# Fitting a minibinder to a helix-turn-helix protein, edit by edit

How do you cover a protein surface that is both oily and charged? The target here, a helix-turn-helix protein from Eubacteriales, presents leucines, isoleucines and aromatic rings alongside arginines and acidic side chains. Burying the hydrocarbon is generally favorable, but stripping water from a charge has a cost unless the binder supplies a partner.

Target sequence: MQHRTGKWNERIRILRKQSKYSQKEVAGLLKISQRTYSDYETGRLRIPLERLILLARHYDCCMDYISGAGNVHKSFPQF

Starting minibinder, 94 residues: SAETDRIFEEKMAQLLKAAPELERLAKEYIERFKDEGARIFFELFFENLDAFLEIGKKYKGMSEKEKETYVKNLIIVLEFVQELIQRLKAALAQ

Predicted complex (target, then binder):
């Protein structure tokens, strides 16, 4: 059942999938265990904001990159 | 330490001023460009920023180690918020 307000853990998973990283790869980027990372996505642990920032900088995730083709200086910044 | 406390006060004041500006700019950007990825990111970011700020309200009761860790993260958060503000301003100026 989707929540109307959304859950932050579901958003973490969506951002990862949109960026096409596995849980193992993201855990490696954060230098944590895959179990710890999975706990962020299930909501068992809240991701610390500084780790979320690190993810955002790696994912290039929120704005304009997915295409990759000539995607420079779009309106939203690359991380 | 007194040094840590001074940095906390300075950076927290800057963050508290910057956060509402970031939120307004993010909303303008999302509405103008209908960018679902940005909406998902900013909703997640602001929920986590709110949690971070709530912890900061308890700063005076933290141990010195907890204060040092919080201030280190506060600097990281503030710099990221300031960067996002500049990028959103540039995007909205088009």
């Amino acid at each position: 059942m989707q929540h109307r307000t959304g859950k932050w853990n579901e958003r973490i998973r969506i951002l990862r999938k949109q960026s096409k990283y596995s849980q193992k790869e993201v855990a490696g980027l954060l230098k944590i265990s895959q179990r710890t990372y999975s706990d962020y996505e299930t909501g068992r642990l809240r991701i610390p904001l500084e780790r979320l920032i690190l993810l955002a900088r790696h994912y290039d995730c929120c704005m304009d990159y997915i295409s990759g083709a000539g995607n420079v200086h779009k309106s939203f910044p690359q991380f | 330490s007194a040094e840590t406390d001074r940095i906390f006060e300075e950076k927290m004041a800057q963050l508290l001023k910057a956060a509402p500006e970031l939120e307004r700019l993010a909303k303008e950007y999302i509405e103008r460009f209908k960018d679902e990825g940005a909406r998902i990111f900013f909703e997640l970011f602001f929920e986590n920023l709110d949690a971070f700020l709530e912890i900061g309200k308890k700063y005076k009761g933290m141990s010195e180690k907890e204060k040092e860790t919080y201030v280190k993260n506060l600097i990281i958060v503030l710099e990221f918020v300031q960067e996002l503000i500049q990028r959103l301003k540039a995007a909205l100026a088009q």

All structures and binding outcomes described here come from a prediction model, and none is measured.

The starting binder engages mainly through its second and third helices. Each variant is compared with the parent sequence, meaning the best design so far, and its edits carry forward only if it comes out ahead.

## Glu43 to Lys and Phe80 to Tyr

Changing Glu43 to Lys in helix 2 and Phe80 to Tyr in helix 3 leaves predicted binding about the same. Lysine gives up the salt bridge to target Arg11. Tyrosine still rests against target Ile53 and Arg57 but loses Phe79 as the binder shifts. That salt bridge appears dispensable, though neither edit is kept.

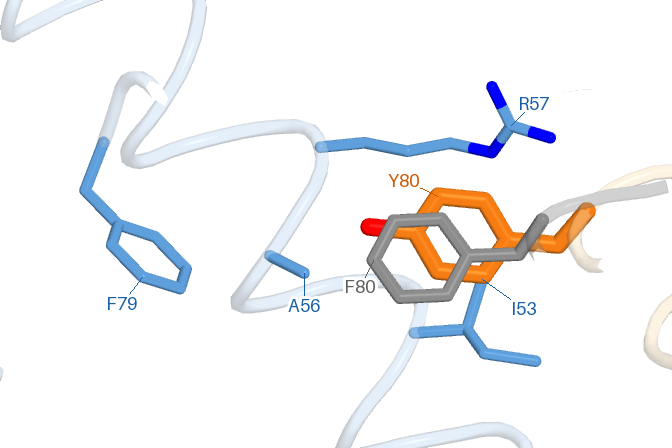
Binder Phe80 to Tyr, with the old side chain in gray, the new one in orange, and target Ile53, Ala56, Arg57 and Phe79 in blue. In every panel, a dashed line is a polar contact in that particular model; the description keeps to bonds found in a majority of the models.

## Ile40 to Trp

With Ile40 to Trp in helix 2, predicted binding is essentially unchanged. Isoleucine touches target Arg11, Ile14 and Leu15, whereas the larger tryptophan keeps only Arg11. The binder moves, and its Glu43 salt bridge breaks. The contacts do not clearly explain why these losses cost so little.

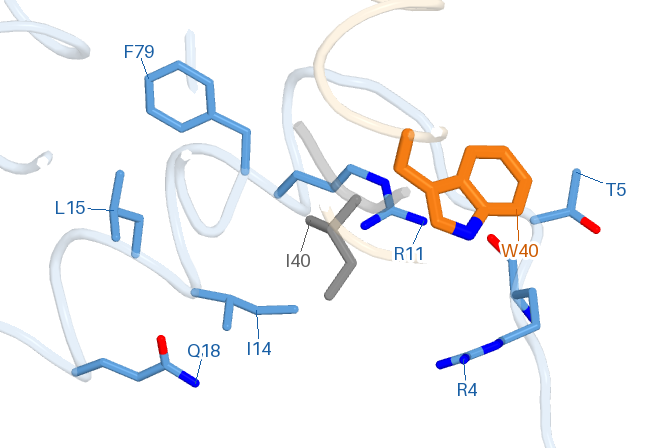
Binder Ile40 to Trp, near target Arg11, Ile14, Leu15 and Gln18.

## Leu44 to Arg

Leu44 to Arg reduces predicted binding. In the parent sequence, this helix 2 leucine nestles among target Trp8, Arg11, Ile12 and Leu52. With arginine there, the model cannot place the binder reliably. A positive charge is probably unwelcome in a largely nonpolar pocket that already has an arginine at its rim.

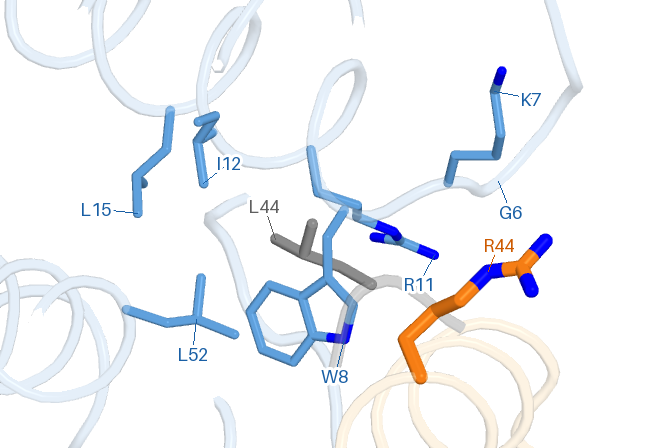
Binder Leu44 to Arg, among target Trp8, Arg11, Ile12 and Leu52.

## Gln94 to His

Editing the binder's last residue, Gln94 to His, makes no real difference to computed binding. Glutamine only grazes target His73, and histidine finds no lasting partner. Although the binder shifts and loses contacts with target Ile14 and Leu15, the tail itself seems to contribute little.

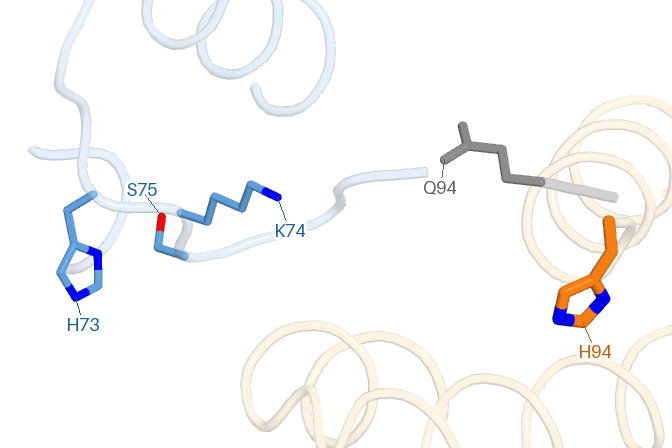
Binder Gln94 to His, beside target His73, Lys74 and Ser75.

## Phe45 to Val and Ala91 to Asn

The variant combining Phe45 to Val with Ala91 to Asn comes out behind in the prediction. In the parent sequence, Phe45 on helix 2 covers target Leu49 and Ile53, while Ala91 on helix 3 meets target Ser75. The variant has no dependable docked structure. Valine may be too short to replace the ring, but the asparagine could share the blame.

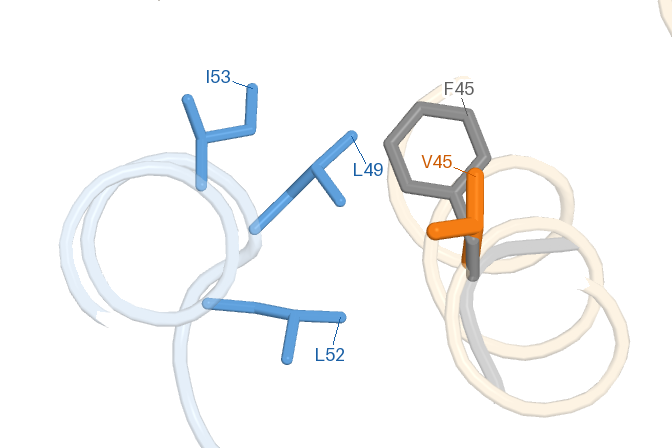
Binder Phe45 to Val, overlaid on the parent's pose, with target Leu49, Leu52 and Ile53.

## Asn48 to Val

Asn48 to Val improves predicted binding. From its place in helix 2, asparagine touches only target Leu52. Valine keeps that contact and adds target Ile47 and Leu49, although binder Phe41 loses touch with target Leu15. A compact hydrocarbon plausibly suits these oily neighbors better than an amide that needs hydrogen bonds. Val48 becomes part of the parent sequence.

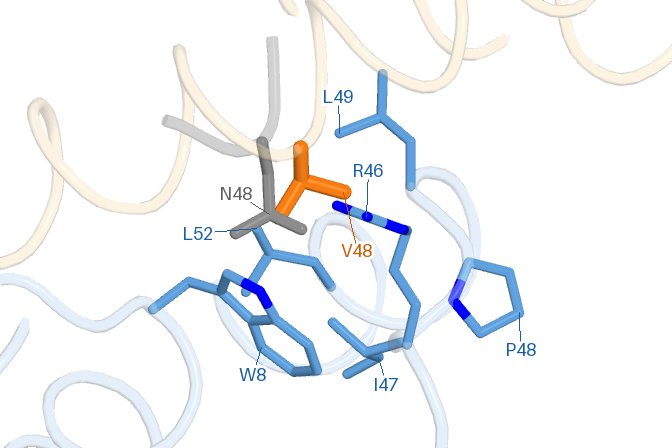
Binder Asn48 to Val, facing target Ile47, Leu49 and Leu52.

## Leu44 to Gln

With Leu44 to Gln, computed binding goes down sharply. Glutamine lies against target Lys7 and Trp8, abandoning leucine's contacts with Arg11, Ile12 and Leu52. The binder repositions, gaining contacts around target Ser75 and Phe76 while its own Ile40 and Phe41 lose packing. Since neutral glutamine and charged arginine both fall behind, the likely common problem is a polar group where the pocket favors hydrocarbon.

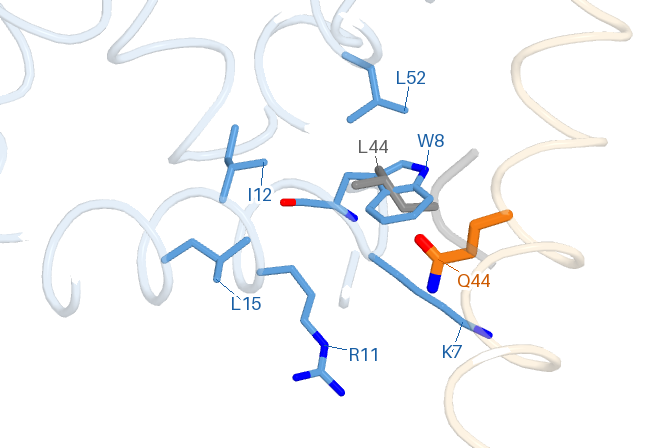
Binder Leu44 to Gln, with target Lys7, Trp8, Arg11, Ile12 and Leu52.

## Val48 to Ser

Val48 to Ser comes out behind in the prediction. Serine retains target Leu49 but lets go of Ile47 and Leu52. Like the original asparagine, it is polar and covers less of this patch, which supports the idea that valine's advantage is nonpolar packing.

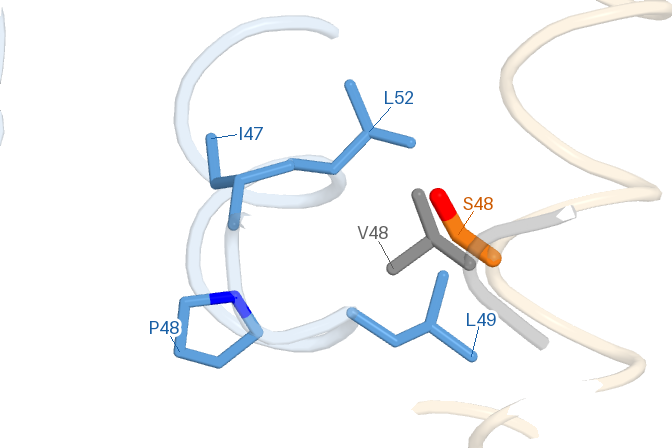
Binder Val48 to Ser, near target Ile47, Pro48, Leu49 and Leu52.

## Thr69 to Glu and Asn73 to Asp

Two helix 3 edits, Thr69 to Glu and Asn73 to Asp, together reduce predicted binding. Position 69 has no persistent target contact before or after. Binder Asn73, however, sits against target Glu50, and aspartate puts a negative charge beside that carboxylate. Repulsion is the natural explanation, though the edits are not tested separately.

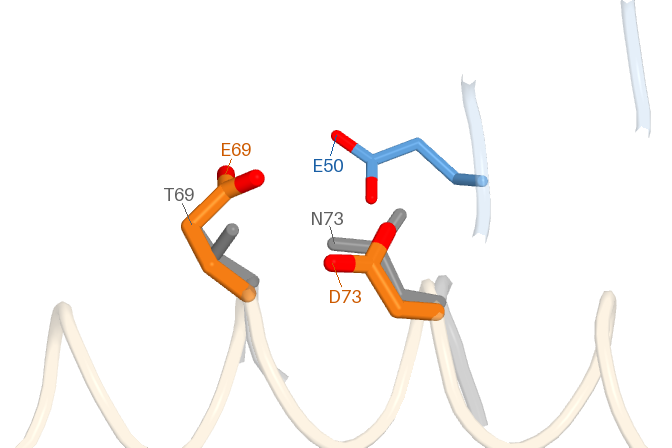
Binder Asn73 to Asp and Thr69 to Glu, with target Glu50.

## Lys89 to Arg

After Lys89 to Arg in helix 3, computed binding stays about level. Neither side chain engages the target consistently, and both are positive, so the interface presumably sees little difference. The parent sequence keeps its lysine.

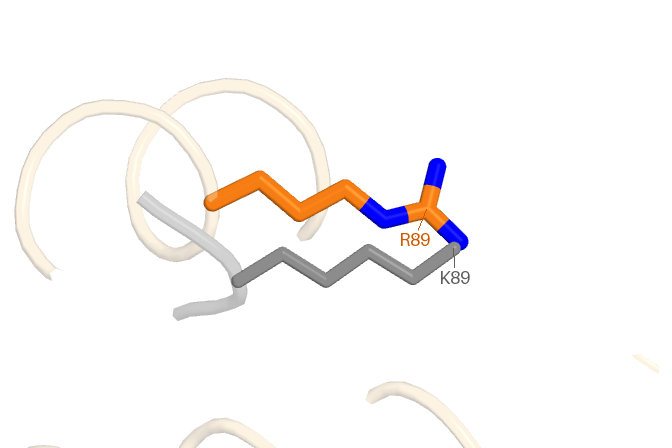
Binder Lys89 to Arg, with no target residue near enough to draw.

## Val48 to Tyr and Glu83 to Gln

Pairing Val48 to Tyr with Glu83 to Gln greatly reduces predicted binding. The model settles on no reliable complex, so the clues come from the parent sequence. Tyrosine may be too bulky for valine's place against target Ile47, Leu49 and Leu52. On helix 3, neutral glutamine cannot reproduce the salt bridge from Glu83 to target Arg57. Either edit, or both, could be responsible.

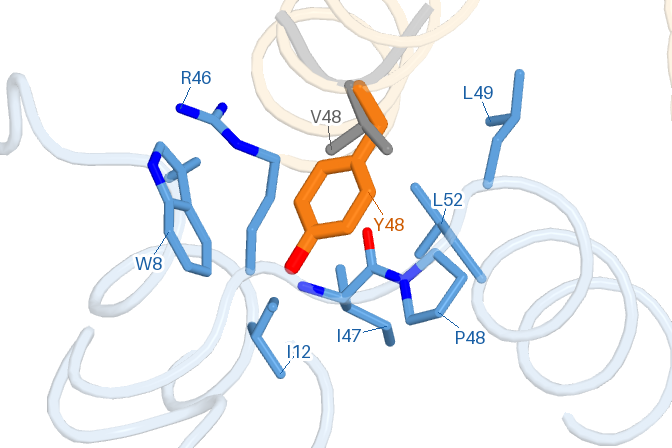
Binder Val48 to Tyr, overlaid on the parent's pose, with target Trp8, Ile47, Leu49 and Leu52.

## Phe80 to Leu and Arg87 to Tyr

Phe80 to Leu plus Arg87 to Tyr puts this variant far behind in the prediction. In the parent's helix 3, Phe80 lies across target Ile53 and Arg57, while Arg87 forms a salt bridge with target Asp60 and leans on target Phe79. The variant's placement is too uncertain to read new contacts. Losing both a broad ring and a charge pair could loosen this helix's hold.

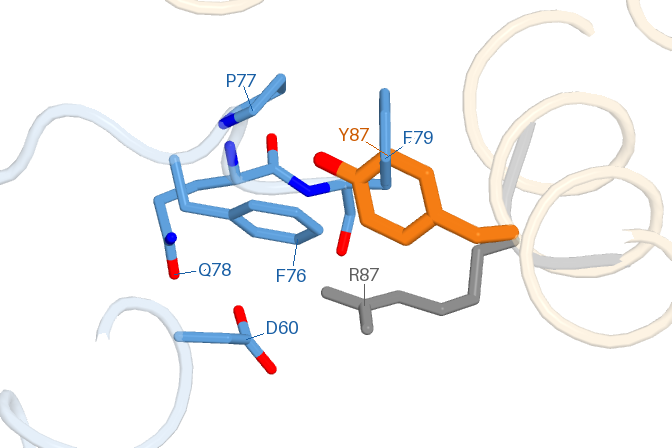
Binder Arg87 to Tyr, overlaid on the parent's pose, near target Asp60, Phe76 and Phe79.

## Ile40 to Asp and Glu47 to Asp

When helix 2 takes both Ile40 to Asp and Glu47 to Asp, computed binding goes down. Asp40 merely brushes target Arg11, where isoleucine also covers Ile14 and Leu15. Binder Glu47 pairs with target Arg11 and hydrogen-bonds to the backbone of target Trp8, but Asp47 holds neither partner, and the binder shifts. Aspartate has glutamate's charge with one less carbon, so lost reach may matter here alongside the lost packing at position 40.

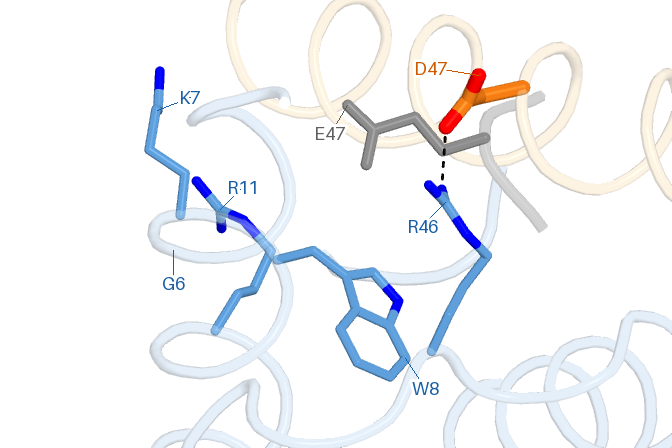
Binder Glu47 to Asp, with target Trp8, Arg11 and Arg46.

## Gly37 to Arg and Val77 to Ala

With Gly37 to Arg and Val77 to Ala, computed binding goes up. The helix 2 glycine hardly reaches target Leu15. Arginine lies against that leucine, hydrogen-bonds to its backbone, and also bonds to target Gln18 and Ser19. In helix 3, alanine only skims target Leu49 and Ile53, which valine contacts more fully. Elsewhere, binder Phe41 regains target Leu15, while a few contacts lapse, including binder Val48 with target Ile47.

Arginine's long stem and hydrogen-bonding tip look well suited to this mixed surface, but no variant separates its effect from the alanine's. Both edits join the parent sequence.

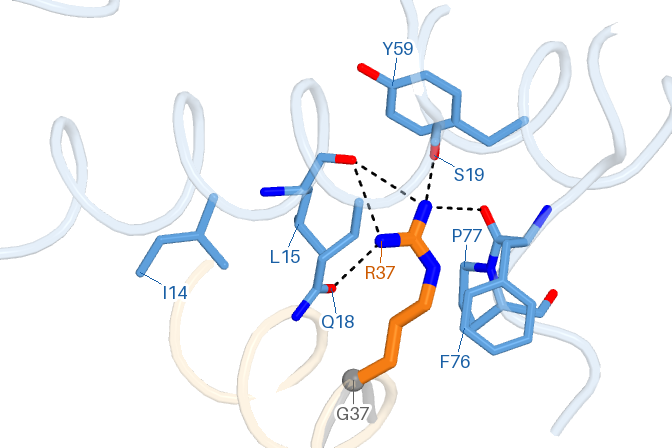
Binder Gly37 to Arg, beside target Leu15, Gln18 and Ser19.

## Phe52 to Ile and Asn73 to His

The combination of Phe52 to Ile and Asn73 to His reduces predicted binding steeply. In the parent sequence, Phe52 on helix 2 rests on target Leu49, and Asn73 hydrogen-bonds to target Glu50. No trustworthy arrangement emerges for the variant. Isoleucine may lack the ring's reach, and histidine may fit poorly in the amide's place, but their shares are unknown.

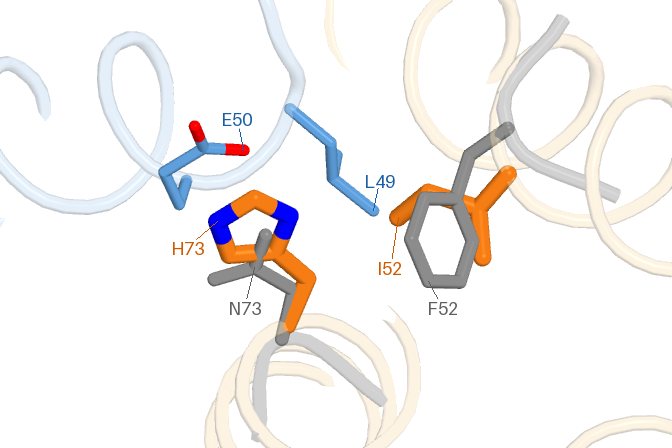
Binder Asn73 to His and Phe52 to Ile, overlaid on the parent's pose, with target Leu49 and Glu50.

## Val48 to Leu and Arg87 to Lys

Val48 to Leu together with Arg87 to Lys comes out behind in the prediction. Leucine keeps target Leu49 and Leu52 and adds Arg46 and Ile47 as the binder moves. Lysine, although still positive, loses arginine's salt bridge to target Asp60 and its contact with target Phe79. That loss may outweigh the added packing, or the larger leucine may itself push the binder out of position.

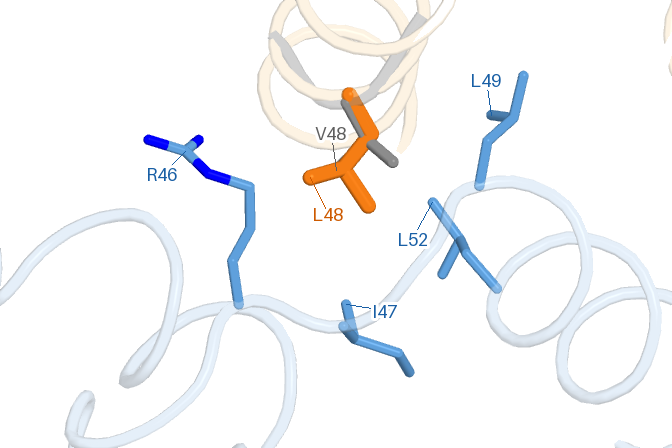
Binder Val48 to Leu, with the parent overlaid on the new pose, near target Arg46, Ile47, Leu49 and Leu52.

## The resulting design

The best design carries Gly37 to Arg, Asn48 to Val and Val77 to Ala. It comes out far ahead of the starting binder in the prediction, and its interface is modelled with confidence.

Final sequence: SAETDRIFEEKMAQLLKAAPELERLAKEYIERFKDERARIFFELFFEVLDAFLEIGKKYKGMSEKEKETYVKNLIIALEFVQELIQRLKAALAQ

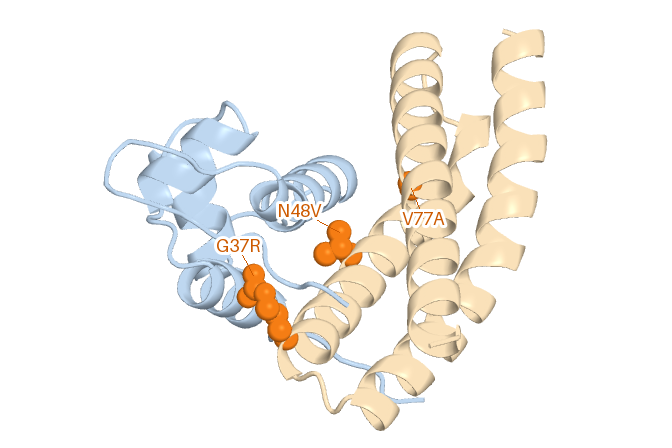
The final complex, with the target in pale blue, the binder in pale orange, and side chains that differ from the start as orange spheres.

## What this target wants from a binder

The predictions favor a nonpolar core along helix 2. Binder Leu44 fills the pocket lined by target Trp8, Ile12 and Leu52, and Val48 covers target Leu49 and Leu52. These positions have the clearest evidence, because single edits show polar alternatives doing worse. Phenylalanines at binder positions 41, 45, 52 and 80 extend the packing. Variants that shrink any of the last three fall behind, as do those that enlarge Val48, though always alongside another edit.

Around that core, the predictions favor polar side chains that reach a partner. Binder Glu47 pairs with target Arg11, binder Glu83 with target Arg57, and binder Arg87 with target Asp60, while neutral binder Asn73 hydrogen-bonds to target Glu50. Binder Arg37, favored together with Ala77, adds hydrogen bonds around target Gln18 and Ser19. These preferences rest on contacts and paired edits, so they are less certain. Binder positions 40, 43, 89 and 94 each tolerate at least one substitution.

For predicted binding, the main things to avoid are polar residues at binder positions 44 and 48. Be wary also of an acid facing target Glu50, and of assuming that a side chain with the same charge will keep the same salt bridge.